Scientist: The target is a CpXC domain-containing protein from Clostridia: MSEKVKRNITCPKCGNVKETTLLCSVNASSFNEAHKQIFDDTFFEWTCEKCGETRQLLHPLLYNDIKNRTMIYYIPNVDRRQLVDDRLEAEFPELTDVKKRVVPTINALKEKLYIFDLGLNDMAVELTKLAVAELVTKSQKLNVSEGYLSSYDEEANSIGFEFFVGEAGKPFLQSTRLEVYKRSLEIVETYFKDEDNRQGFLTIDRRWAKEALGQYRKLKK

The starting binder is a nanobody: QVQLVESGGGSVQAGGSLRLSCAASGKTSKIQSMGWFRQAPGKEREGVAALSVVGGSTYYADSVKGRFTVSLDNAKNTVYLQMNSLKPEDTALYYCAATPGYLFSRLSASLFDYWGQGTQVTVSA

Predicted starting complex, target first:
Amino acid sequence: MSEKVKRNITCPKCGNVKETTLLCSVNASSFNEAHKQIFDDTFFEWTCEKCGETRQLLHPLLYNDIKNRTMIYYIPNVDRRQLVDDRLEAEFPELTDVKKRVVPTINALKEKLYIFDLGLNDMAVELTKLAVAELVTKSQKLNVSEGYLSSYDEEANSIGFEFFVGEAGKPFLQSTRLEVYKRSLEIVETYFKDEDNRQGFLTIDRRWAKEALGQYRKLKK
Amino acid sequence: QVQLVESGGGSVQAGGSLRLSCAASGKTSKIQSMGWFRQAPGKEREGVAALSVVGGSTYYADSVKGRFTVSLDNAKNTVYLQMNSLKPEDTALYYCAATPGYLFSRLSASLFDYWGQGTQVTVSA
Repeated sequence: MSEKVKRNITCPKCGNVKETTLLCSVNASSFNEAHKQIFDDTFFEWTCEKCGETRQLLHPLLYNDIKNRTMIYYIPNVDRRQLVDDRLEAEFPELTDVKKRVVPTINALKEKLYIFDLGLNDMAVELTKLAVAELVTKSQKLNVSEGYLSSYDEEANSIGFEFFVGEAGKPFLQSTRLEVYKRSLEIVETYFKDEDNRQGFLTIDRRWAKEALGQYRKLKK
Repeated sequence: QVQLVESGGGSVQAGGSLRLSCAASGKTSKIQSMGWFRQAPGKEREGVAALSVVGGSTYYADSVKGRFTVSLDNAKNTVYLQMNSLKPEDTALYYCAATPGYLFSRLSASLFDYWGQGTQVTVSA
């Protein structure tokens, strides 16, 4: 089920005011316009019908991915480890076997969709990404600000990430062997299997991965 | 290995149209992103348009948005660049490029693994 919200939007260039429909909730299947628009970077794009000025109108989006049994709640700039929303839980009590994530950026939304479309475990991806980011930091001698899953290829035995390095944010690709991902998956399944039983929407990101790795090292002894 | 061969370049008057083709051969099943780049004499190579298998997504540089369209024919392993309303400043050597990954940066030339030889587009005033 998709939810539409109407808002008056004022063009920042010409001042024209128009009632605009925003799509704030999506129930998705494999091929849907919202999925395409998210990956095209057009889902949040707004164009003034009078002067042609184009802007991003960032608003919350609840994306229900029925095929992958996941819900991804995009909330611009959210800084929460866990988000409990009693109204959503009351409206969807049958969603006990659904992965629930909250993400703060469009790129994080895109990455979660990509990870789950590939059938991968995002906790394992984040642990793998953390390890590969360390290699990039050492080899480039520059800070890694962001990293995103770029490729997963069983025939090539490879998982790859696009990192953004240095103050200029230069893009840099780094791959590793799938064994690193498979080891990360073993860790998740052994020590963090109950993470998805927690209430509400979870932030599974680099900060989560650093804390998970620290906990793992203590438990491993 | 992936080989890319461009065709369809040529000369046209301003306001005209051209369609470039890029035929891919080899291990094309692992390609996730394809893009078009161009380089005018004395200028840096710049990204023009990209297409990704993920979501069938497309992206365009601001200078060509609304005028150029990128598309893929899976049966022929061929990507196209339809260029309409051409301007003299579109004159350049046009390259097709491909890479196995989805790129969040969209059009960063340094991230593309495979490149064609290029096809010349010349737009006269």

Where do they meet?

Colleague: The nanobody's CDR2 lies against a target helix bearing Phe39 and Asp40. CDR3 reaches between the target's helical Lys110 and Tyr114 and strands carrying Ser150, Glu162, Phe164, Pro171 and Leu173. Numbering is sequential along each chain. Every structure and effect on binding here is a computer prediction, with nothing measured.

Scientist: What does S57D/F104Y/L111Q do? The binder's Ser57 touches the target's Phe39 and Asp40, Phe104 sits among Asn107, Lys110, Glu111 and Tyr148, and Leu111 covers Glu162 and Pro171 through Leu173.

Colleague: Predicted affinity falls sharply. Tyr104 adds a hydrogen bond to the target's Leu149 backbone, but Gln111 keeps only Pro171, and Asp57 puts an acid against Asp40. Lost hydrophobic contact and charge repulsion could both contribute.

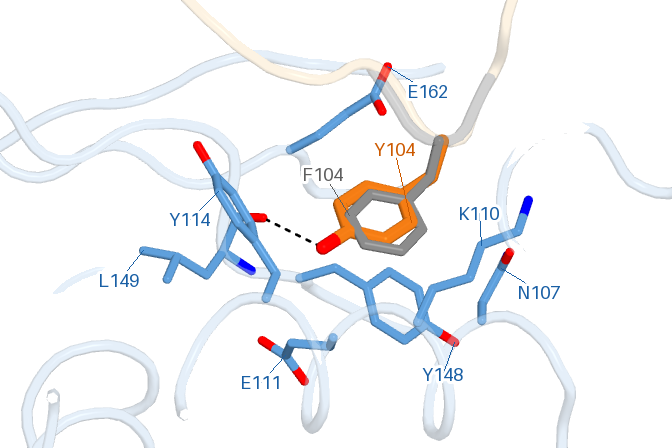
F104Y near the target's Lys110, Tyr148 and Leu149, with the old side chain gray, the new one orange and target residues blue. Each close-up shows one of several predicted models, with close polar atoms joined by dashes; a bond that most other predictions lack is treated as absent in the text.

Scientist: And S57I/L103E/L111M? Both binder leucines touch the target's Leu173, while Ser57 meets Phe39 and Asp40.

Colleague: That mutant ranks far worse, with no reliable binding position. A charge beside Leu173 may be costly, but the swaps can't be separated.

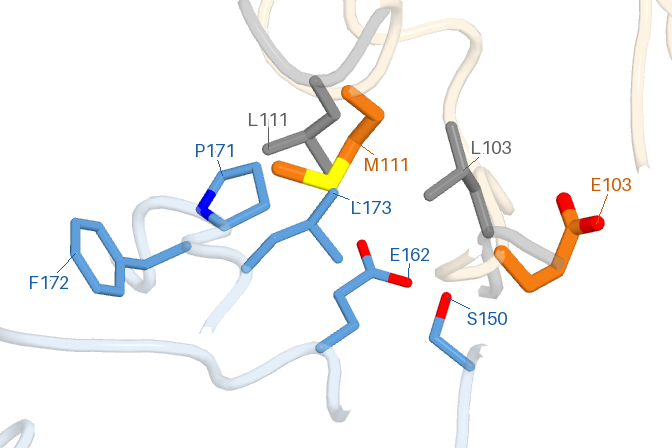
L111M and L103E laid onto the baseline pose, near the target's Pro171 and Leu173.

Scientist: How about G101D/S105M? Gly101 grazes the target's Ser150 and Ser151. Ser105 hydrogen-bonds to Glu162 through both backbone and side chain, and touches Phe164 and Pro171.

Colleague: The pair is expected to hurt badly, and the complex becomes uncertain. Methionine can't replace serine's hydroxyl, and aspartate may crowd the space glycine leaves.

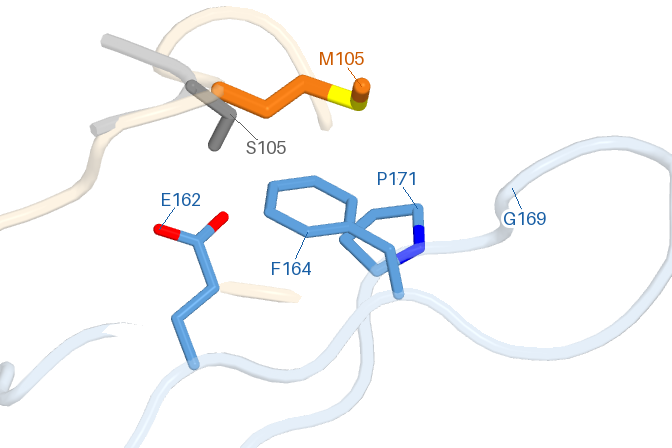
S105M beside the target's Glu162, Phe164 and Pro171.

Scientist: R106S/L111F changes the leucine over the target's Pro171 and Leu173, plus an arginine that salt-bridges Asp41 and bonds to Phe39's backbone, though near positive Lys110. What happens?

Colleague: Predicted affinity is much lower, with no dependable pose. Serine can't form that salt bridge, and phenylalanine may fit leucine's spot poorly.

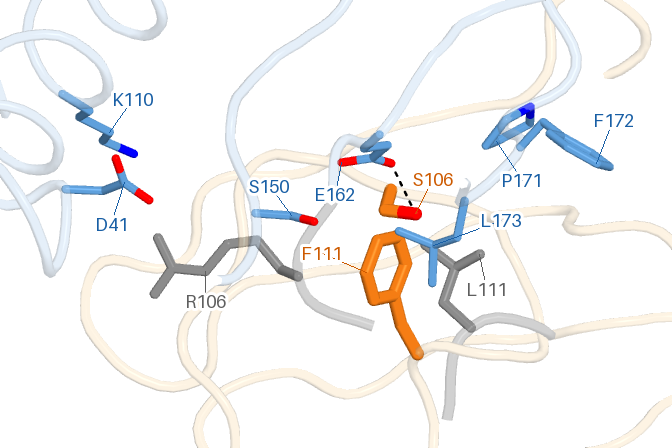
L111F and R106S with the target's Asp41, Lys110, Pro171 and Leu173.

Scientist: What about V54A/Y102R/S108N? Val54 and Tyr102 both contact the target's Phe39 and Tyr114. Tyr102 also hydrogen-bonds to Lys110 and Ser150, and Ser108 touches Pro171.

Colleague: It's expected to be a far weaker binder. Ala54 loses steady contact, while Asn108 stays on Pro171. Arg102 keeps the Ser150 bonds but loses the one to Lys110, whose charge may repel it.

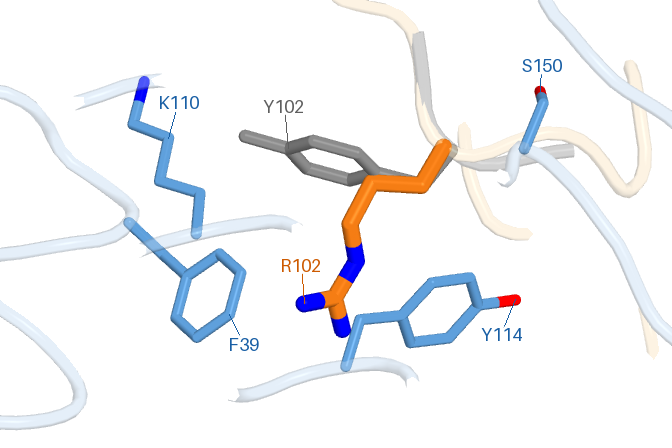
Y102R among the target's Phe39, Lys110, Tyr114 and Ser150.

Scientist: And G101A/F104W, at the glycine skimming the target's Ser150 and the ring beside Lys110 and Tyr148?

Colleague: Predicted affinity rises, making this the baseline. Trp104 keeps the old contacts, extends to the target's Glu162 and Phe164, and hydrogen-bonds to Leu149's backbone. Ala101 reaches Leu173. The binder's CDR1 joins in too, with Lys30 on the target's Asp153 and Gln32 bonding to Tyr114 and Ser150. The larger ring probably fills the pocket better, though alanine may share the credit.

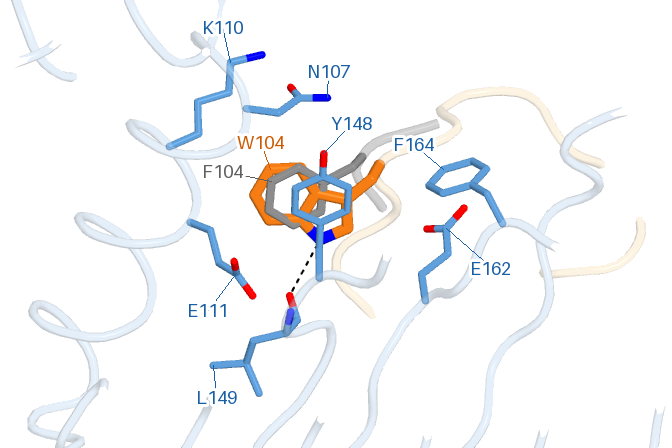
F104W among the target's Lys110, Tyr148, Leu149, Glu162 and Phe164.

Scientist: From there, what does Y59L/S108D do? Tyr59 only brushes the target's Phe39 and Asp41, and Ser108 just reaches Pro171.

Colleague: It ranks worse. Asp108 rests on Pro171, but Leu59 makes no lasting contact. The binder's Ser57 also loses a bond to Phe39's backbone, and Leu111 leaves Glu162, so these peripheral positions may support their neighbours.

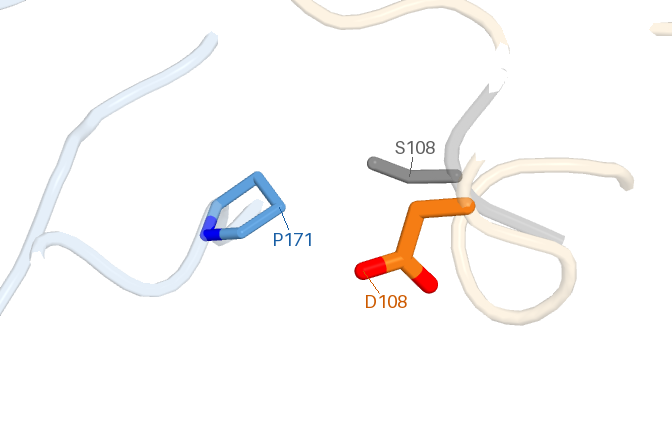
S108D beside the target's Pro171.

Scientist: Then S52L/S57A? Ser52 has no stable target contact, while Ser57 bonds to the target's Phe39 backbone and touches Asp40.

Colleague: These swaps are expected to help, and both enter the baseline. Leu52 still has no steady partner, and Ala57 keeps Asp40 without the hydrogen bond. The contacts don't explain the gain.

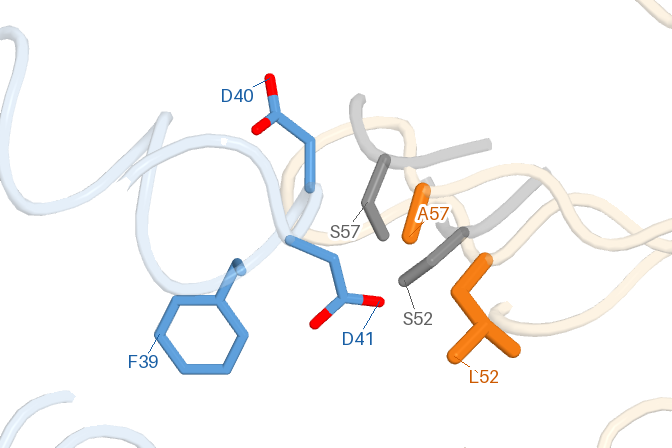
S57A and S52L near the target's Phe39, Asp40 and Asp41.

Scientist: How does G55D/S105N fare? Gly55 lightly meets the target's Lys36, Phe39 and Asp40, and Ser105 holds Glu162.

Colleague: Predicted affinity falls steeply. Asp55 touches the target's His35. Asn105 keeps the backbone bond to Glu162 but loses the side-chain bond and the Pro171 contact. Serine's short hydroxyl may suit that geometry, though an acid near Asp40 could also hurt.

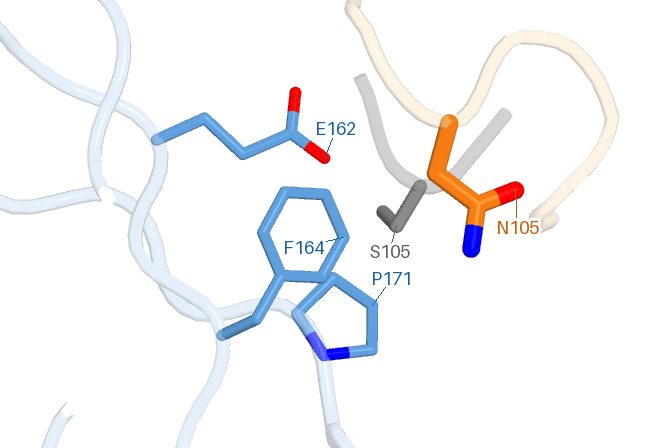
S105N with the target's Glu162, Phe164 and Pro171.

Scientist: And Y102Q/S105D/L111N? Tyr102 now lies against the target's Phe39, Tyr114 and Ser150, Ser105 bonds to Glu162, and Leu111 covers Glu162, Pro171 and Leu173.

Colleague: This mutant ranks much worse. Gln102 loses Phe39, and Asn111 gains a bond to Glu162 but gives up Pro171. Asp105 loses the side-chain bond and faces Glu162 with a like charge, a plausible penalty.

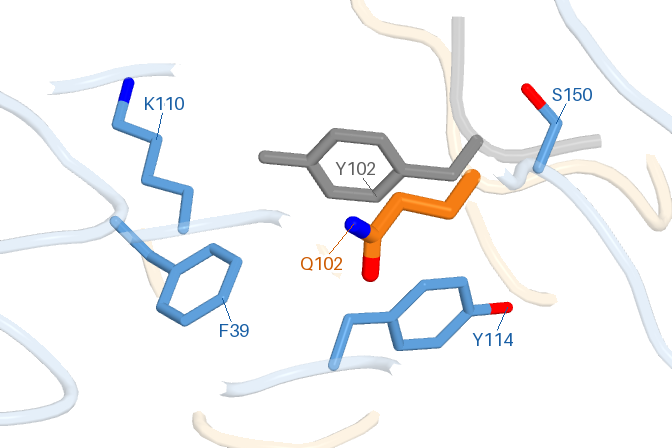
Y102Q near the target's Phe39, Tyr114 and Ser150.

Scientist: What of A57S/Y102P/W104F? Ala57 touches the target's Asp40, Tyr102 pairs backbones with Ser150, and Trp104 fills the pocket by Tyr148.

Colleague: Predicted affinity is far lower, and no pose is trustworthy. Two swaps restore starting residues that supported a pose before, so suspicion falls on proline, which lacks a backbone NH and could disrupt the Ser150 pairing.

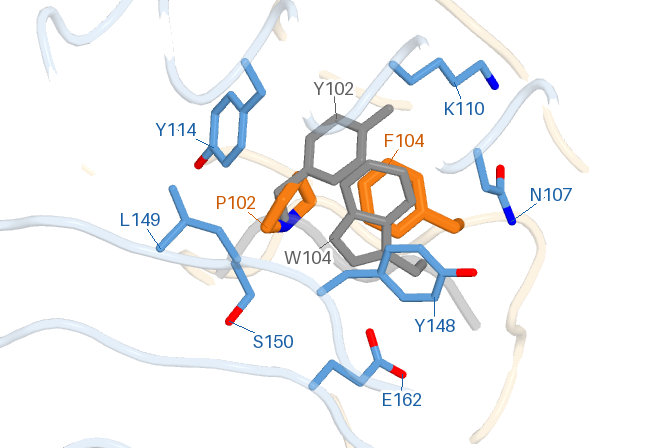
W104F and Y102P laid onto the baseline pose, near the target's Tyr148, Leu149 and Ser150.

Scientist: Y102H/S108G alters the ring against the target's Phe39 and Tyr114, and the serine grazing Pro171. What's the result?

Colleague: It's expected to be a weaker binder. His102 retains Tyr114 and Ser150 but loses Phe39, and Gly108 has no steady contact. The binder's Gln32 also loses its Ser150 bond. Several small losses may add up.

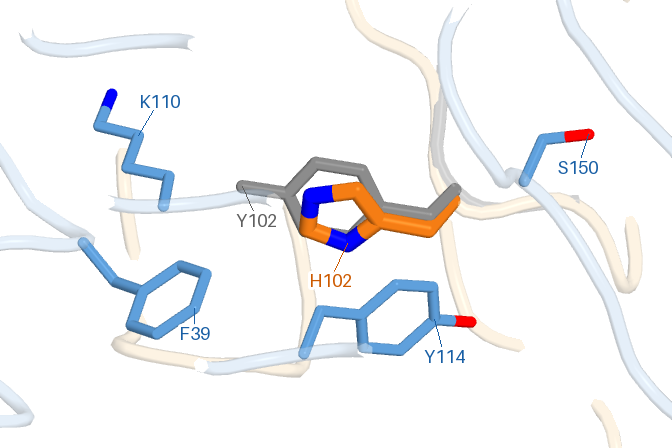
Y102H with the target's Phe39, Tyr114 and Ser150.

Scientist: And Y102N/S105R/L111Y, at the residues meeting the target's Tyr114, Glu162 and Leu173, respectively?

Colleague: The combination is expected to hurt severely, leaving the placement unresolved. Arginine complements Glu162 in charge but may be too large for serine's space, and either other swap could contribute.

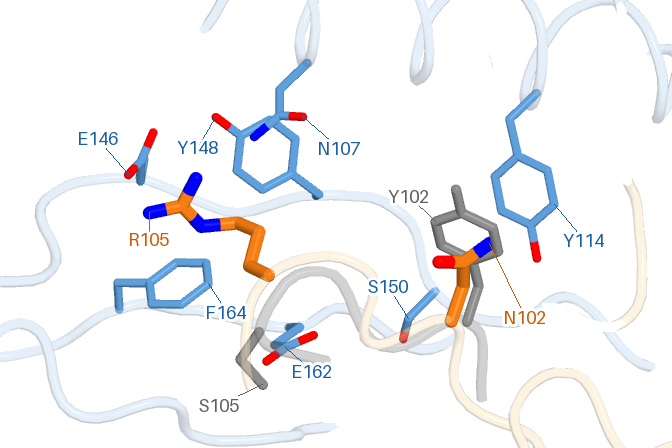
S105R and Y102N laid onto the baseline pose, near the target's Tyr114, Ser150 and Glu162.

Scientist: What does V54K/G55I/Y102L do? Val54 touches the target's Phe39, Gly55 skims that same helix, and Tyr102 spans Phe39, Tyr114 and Ser150.

Colleague: Predicted affinity is higher, so all three are kept. Leu102 preserves Tyr114 and the Ser150 backbone pairing but loses Phe39. Ile55 now covers the target's Phe31, His35 and Phe39, Lys54 touches Phe31, and the binder's Tyr59 settles against Phe39. CDR2 plausibly compensates by burying that aromatic patch, though no swap is isolated.

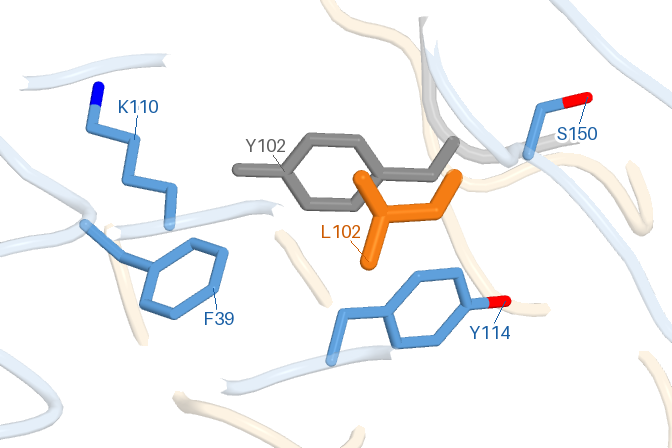
Y102L beside the target's Phe39, Lys110, Tyr114 and Ser150.

Scientist: Which design comes out best?

Colleague: That last mutant, carrying S52L/V54K/G55I/S57A/G101A/Y102L/F104W. It ranks far better than the start, with a confidently predicted interface.

Its sequence is: QVQLVESGGGSVQAGGSLRLSCAASGKTSKIQSMGWFRQAPGKEREGVAALLVKIGATYYADSVKGRFTVSLDNAKNTVYLQMNSLKPEDTALYYCAATPALLWSRLSASLFDYWGQGTQVTVSA

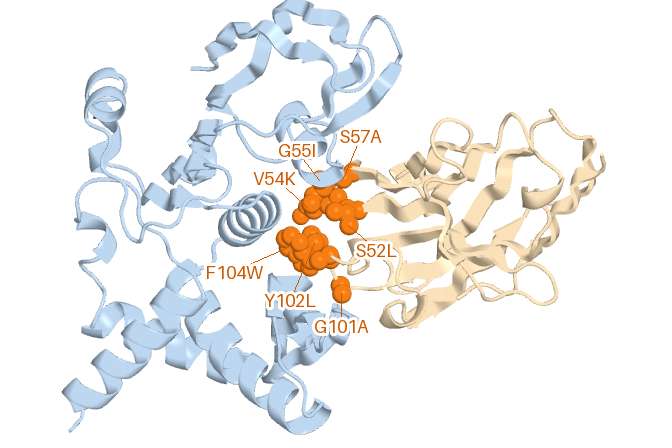
The final complex, with the target pale blue, the binder pale orange and side chains differing from the start as orange spheres.

Scientist: So what does this target want from a binder?

Colleague: The predictions favor a CDR3 with tryptophan at 104 in the pocket by the target's Tyr148, serine at 105 bonding to Glu162, and Arg106 paired with Asp41. They favor hydrophobic Ala101, Leu103 and Leu111 around the target's Leu173. Position 102 should pair backbones with Ser150 and lie against Tyr114, as tyrosine and leucine do.

In CDR2, they favor hydrophobic Ile55, small Ala57 and aromatic Tyr59 around the target's Phe39. In CDR1, Lys30 salt-bridges the target's Asp153 and Glu155, while Gln32 bonds to Tyr114 and Ser150.

They disfavor acids near the target's Asp40 or Glu162, proline or polar replacements at binder position 102, and replacing Ser105 or Leu111. Every swap comes with others, so these single-position preferences remain inferences.